Mutational analysis of a minibinder against a FERM domain-containing protein

The target was a FERM domain-containing protein from unclassified Candidatus Bathyarchaeota.

Target sequence: MSKIKIAVPTRGDKGLEDYVSNVFGRSEKFTIIEVADGSVVNVDVVKNPAASYKHGTGPIVVKMLTDMGVTAVAAREFGLGVSILLEQNKIKKFKVEAESQVKEIVNKILEELGA

Starting binder sequence: PTRAERARATFERIGEAEERIVDVLERRRRRLQADPRGGEAAERLYRAMSRFNAVMLTLIATIAAQ

In silico complex, binder last:
């Protein structure tokens, strides 16, 4: 049984009902969704420790995601620096449209991964 | 300034330098890929970024250890 842990940058704490943030490195929060056997088993919302930094937000965010065991990230855009870090840490990137809802993002990722 | 404050300041200076490297890579992307020697220049920039990232991650640990 394998688990998939998905991170989505969000502005609020509404979990699956929330919407993807337009920014990645300076989002206020990240919503973390655990999926096991194709079903959501946990939803957690964490503050983004990088939000107060003027520079270097990508390394901070990717370190946090790696330490949490995140294996997939969905965002509107990924900068080149962040993309390099995500690839080095084997975190899959999923580009999503602006204003995408977290629950819809999760469903699409599960369909793409066949989970 | 405390040890953590100095580490944060250094972290942000390195992060700013890395953003400039990313800007260069983004603007020259097509030329670097089309030129046989462009791959070597791009590789040096990627290696510089990797070194910056490693230092920045070490500084995060120092900042958090306070």

All structures and binding effects described here were predicted rather than measured, and experiments might show otherwise.

(1) L57F, in helix 2 of the binder, ranked worse than the starting design, which remained the baseline. The leucine had rested against target K63. The mutant could not be placed on the target with confidence, so its contacts offered no explanation for the decline.

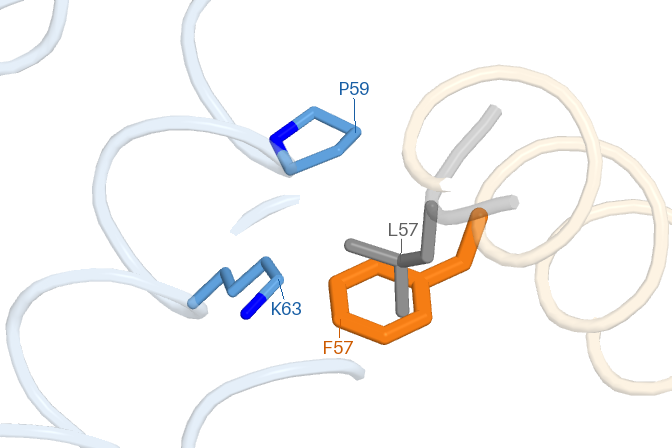
L57F near target P59 and K63, with the mutant laid onto the baseline pose; the old side chain is gray, the new one orange and target residues blue. In every panel, a dashed line is a polar contact in that particular model; the description keeps to bonds found in a majority of the models.

(2) With E16F+Y46F+L57K, the modelled interaction became far weaker. Binder E16 in helix 1 had touched target H55, while Y46 and L57 in helix 2 had met target I84 and K63, respectively. No reliable pose emerged. A lysine beside target K63 may have caused repulsion, but its effect could not be separated from those of the other mutations.

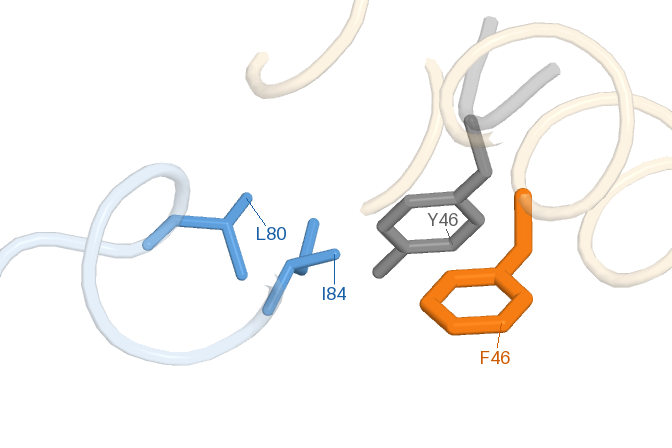
Y46F near target L80 and I84, with the mutant superimposed on the baseline pose.

(3) F11V, in helix 1, left the ranking about the same and was not adopted. The phenylalanine had spanned target Y53, G56 and I60, whereas the smaller valine reached only Y53. The binder shifted: among other changes, its E12 met target K54 and its E19 hydrogen-bonded to the backbone of target G56, while its L25 and Y46 left target L80 and I84. These gains and losses may have roughly cancelled.

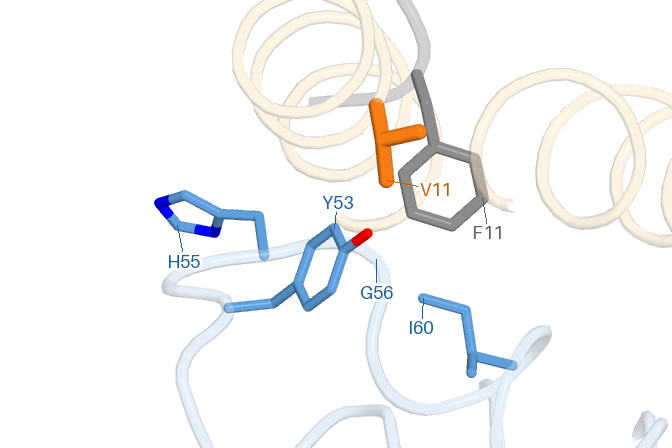
F11V beside target Y53, H55, G56 and I60.

(4) The helix 1 mutant R8N ranked far worse. The arginine had hydrogen-bonded to the side chain and backbone of S52 in a target loop and had lain against the adjacent Y53. Asparagine may have been too short to reach this loop, and it is also less favorable in a helix, although no dependable pose was available to support either explanation.

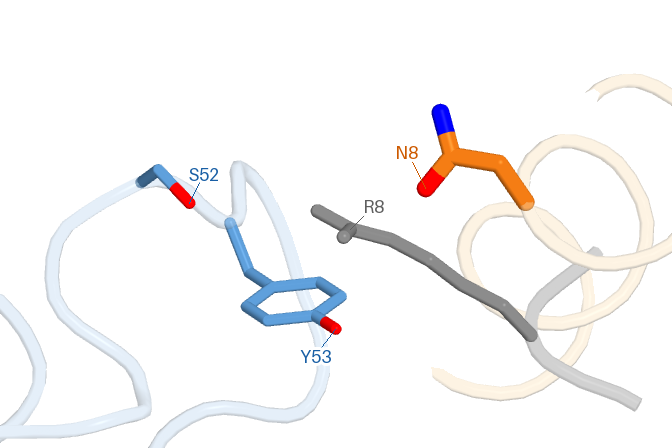
R8N with target S52 and Y53.

(5) F11V+V22M+L57F strengthened the modelled interaction and became the baseline. In binder helix 1, V11 retained only target Y53, and M22 touched target L80 as the valine had. Binder F57 extended beyond target K63 to P59, V62 and L85, a largely nonpolar helical surface suited to an aromatic ring. Binder R8, E12 and E19 gained contacts along the target loop, while L25, M49 and M56 lost some packing. Since F11V alone had been neutral and L57F alone unfavorable, the mutations may have depended on one another, but V22M was never tested separately.

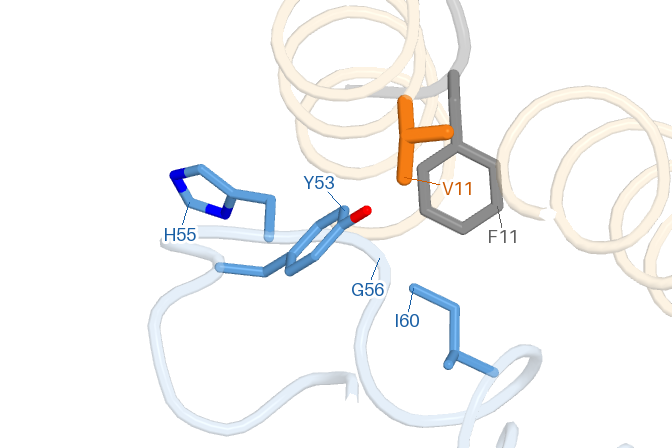
F11V in the combined mutant, with target Y53, H55, G56 and I60.

(6) A large weakening of the modelled interaction followed F57E. The glutamate still touched target P59 and L85 but no longer reached V62 or K63, and it formed no salt bridge with that lysine. The likely costs were the lost packing and the placement of a carboxylate against nonpolar side chains.

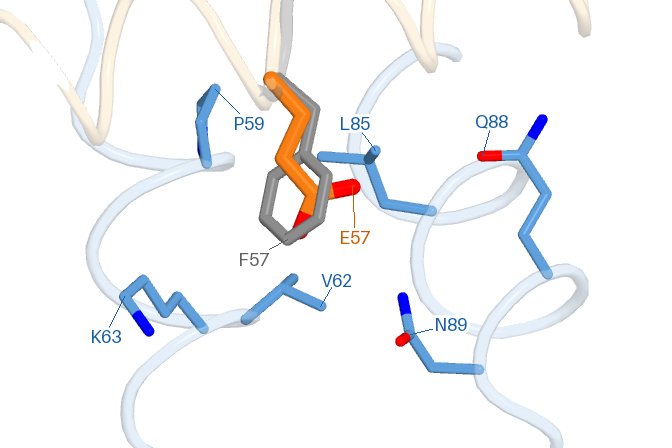
F57E among target P59, V62, K63, L85, Q88 and N89.

(7) A61T, in helix 2, ranked far better and was carried forward. The alanine had touched only target K63; the threonine also reached P59, although binder N53 lost a hydrogen bond to the backbone of target G81. The branched side chain plausibly filled space beside binder F57, but so modest a change in contacts did not fully explain the size of the gain.

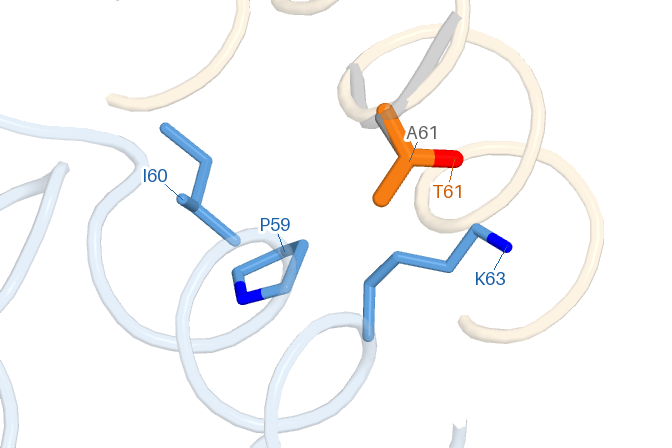
A61T next to target P59, I60 and K63.

(8) E16H+E19T+N53L made the modelled interaction much weaker. In the baseline, binder E16 and E19 had lain against target H55, with E19 hydrogen-bonding to it and to the G56 backbone, and binder N53 had contacted target I84 and L85. The mutant's placement was uncertain. Threonine may have been too short to preserve the bonds made by E19, but no single mutation could be blamed.

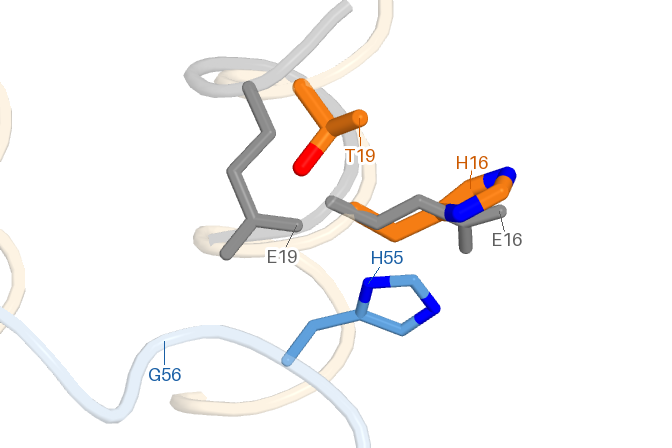
E19T and E16H alongside target H55 and G56.

(9) N53M, in helix 2, ranked better and entered the baseline. Methionine preserved the asparagine's contacts with target I84 and L85 and added G81. A flexible, nonpolar side chain probably suited this hydrophobic face of the target helix, where glycine left room for a close approach.

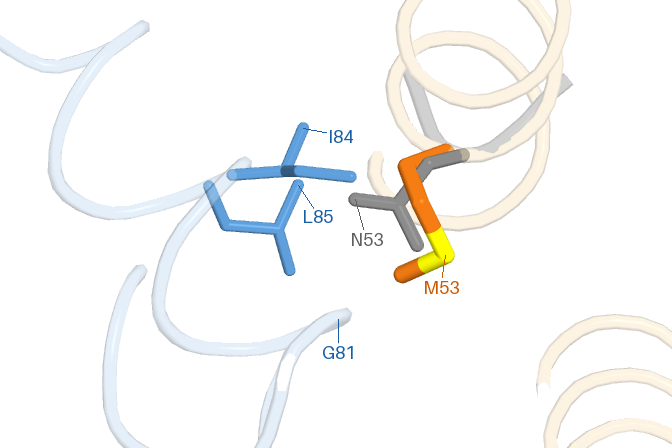
N53M with target G81, I84 and L85.

(10) The modelled interaction weakened with E16I+M22Q+E26D, all in helix 1. Binder I16 and D26 maintained the contacts with target H55 and L80, respectively, but Q22 touched target G81 instead of L80, and binder M49 gained a contact with L80. Exchanging methionine for a polar amide beside a leucine may have been unfavorable, although that mutation was not isolated.

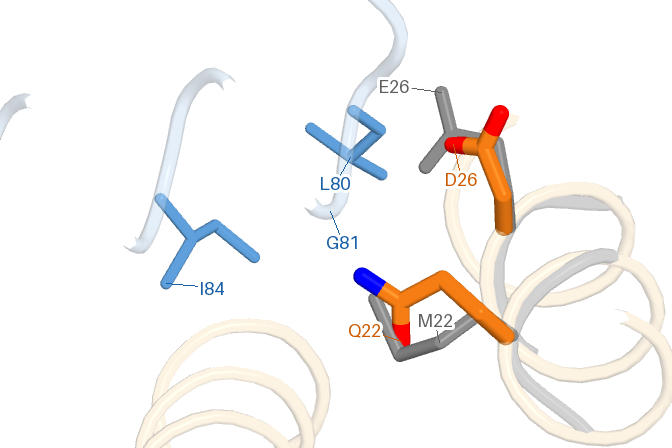
M22Q and E26D near target L80, G81 and I84.

(11) V11P ranked worse than the baseline. Proline touched target Y53 as valine had, but binder R8 lost its packing against that ring, even as binder M49 and I60 gained contacts with target L80 and I60. Lacking a backbone amide hydrogen, proline may have distorted helix 1 near R8.

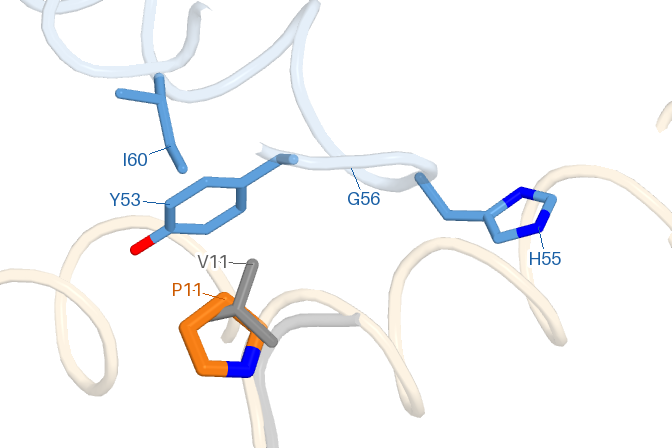
V11P beside target Y53, H55, G56 and I60.

(12) For R8K+F57K+A64L, the modelled interaction was far weaker. Binder K8 still lay against target Y53 and bonded to S52, now through its backbone. Binder F57 had covered target P59, V62, K63, L85 and N89, of which K57 kept only K63. Near the end of helix 2, A64 had met target I60, whereas L64 merely grazed target Y53; binder T61 also lost target P59. Poorer packing along helix 2 was a plausible cause, though the share of each mutation was unknown.

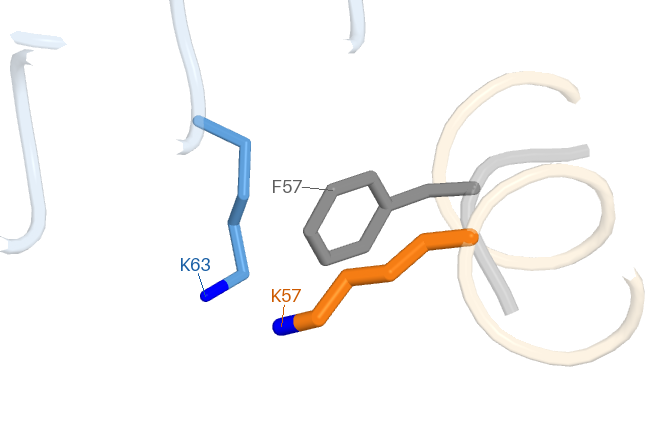
F57K and target K63, with the baseline binder laid onto the mutant's pose.

(13) V11F+E19Y+F57M ranked much worse. Binder F11 regained target I60, and M57 held the phenylalanine's contacts except target N89. Binder Y19 stayed against target H55 but lacked the glutamate's hydrogen bonds to H55 and G56, and binder E12 lost its hold on target Y53 and K54. This pattern suggested that disrupted polar contacts with the loop contributed, without singling out a mutation.

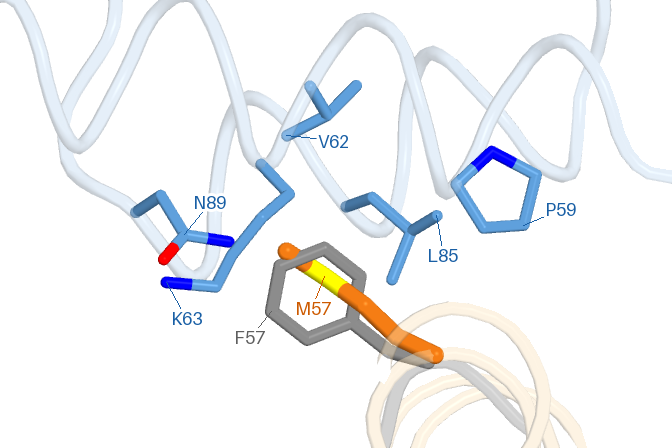
F57M among target P59, V62, K63, L85 and N89.

(14) Introducing E12Q+G15T+F57K greatly weakened the modelled interaction. Binder E12 had touched target Y53 and K54 and bonded to the K54 backbone, while G15, also in helix 1, had only brushed target H55 and G56. The mutant had no trustworthy pose. Threonine may have crowded the loop, and the result was consistent with the other mutants that replaced binder F57 with a charged residue.

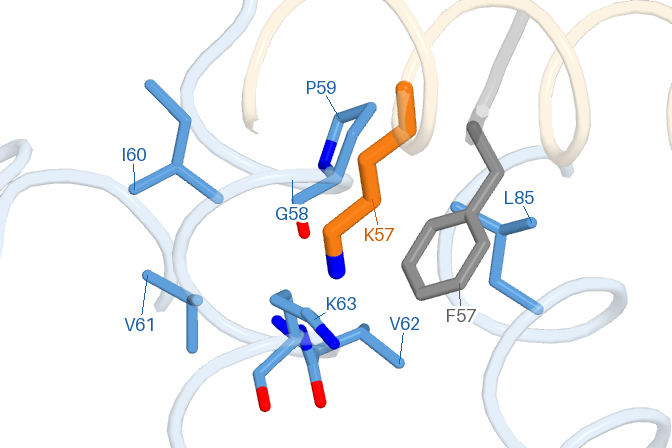
F57K near target P59, V62, K63 and L85, with the mutant overlaid on the baseline pose.

(15) The ranking was essentially unchanged by R8Q, and the baseline kept arginine. Glutamine gave up the hydrogen bond to target S52 but stayed against Y53, so that bond appeared dispensable here. The contrast with R8N might have reflected glutamine's longer reach, although the two were tested on different baselines.

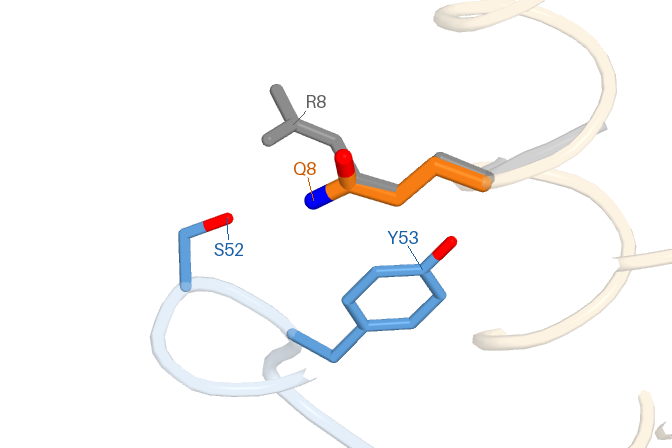
R8Q with target S52 and Y53.

(16) E16T made no appreciable difference to the modelled interaction and was not retained. Threonine rested against target H55 just as glutamate had, suggesting that this contact required neither a negative charge nor a long side chain.

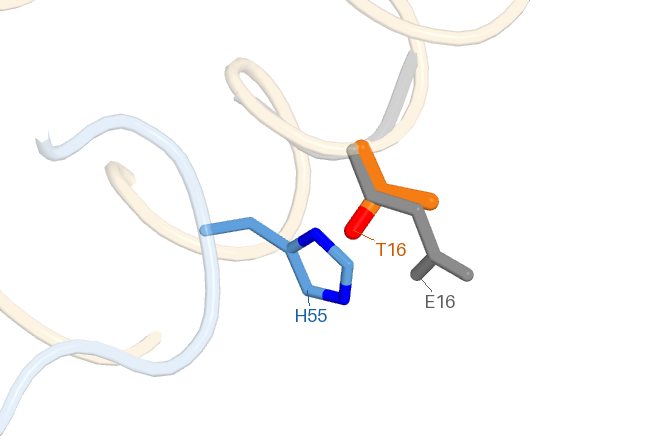
E16T next to target H55.

(17) S50E, in helix 2, ranked about level with the baseline, which stayed in place. The backbone hydrogen bond from this position to target Q88 persisted. Glutamate added a contact with target I84 but approached the like-charged E87, which lost its hydrogen bond to binder Y46. These effects may have offset one another.

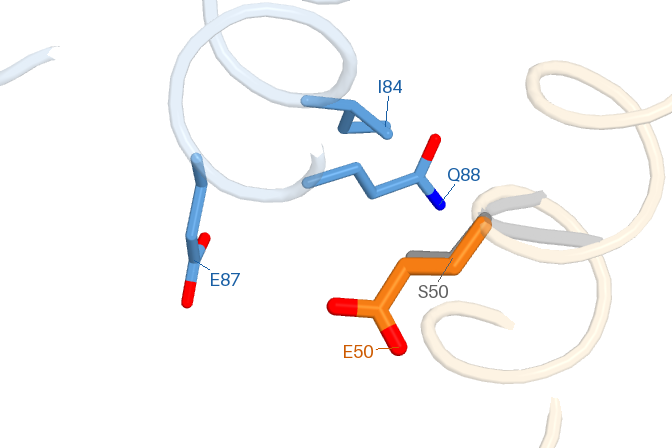
S50E near target I84, E87 and Q88.

The best design overall was mutant 9, which carried F11V+V22M+N53M+L57F+A61T relative to the starting binder. It ranked far better than the start, and its interface was predicted with confidence.

Final binder sequence: PTRAERARATVERIGEAEERIMDVLERRRRRLQADPRGGEAAERLYRAMSRFMAVMFTLITTIAAQ

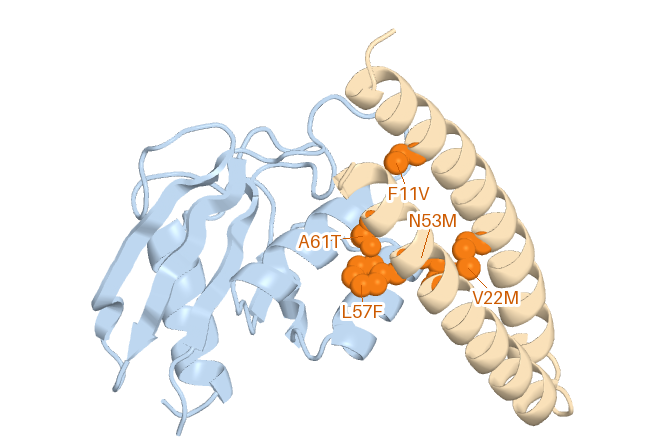
The final complex, with the target pale blue, the binder pale orange and the side chains that differ from the start shown as orange spheres.

Taken together, the predictions favored close, largely nonpolar packing against the target helices. In binder helix 2, this meant methionine at position 53 against target G81, I84 and L85, an aromatic ring at 57 over target P59, V62, K63 and L85, and a small branched threonine at 61 beside target P59 and K63. Single mutations supported M53 and T61, whereas F57 entered successfully only alongside V11 and M22, which faced target Y53 and L80.

Along the target loop from S52 to G56, the predictions favored a more polar surface on binder helix 1: a long side chain, arginine or glutamine, at position 8, and glutamates at 12 and 19 for hydrogen bonding, although the evidence for those glutamates came only from combined mutations. Binder positions 16 and 50 tolerated threonine and glutamate, respectively. The predictions disfavored asparagine at 8, proline at 11 and, most consistently, a charged side chain at 57.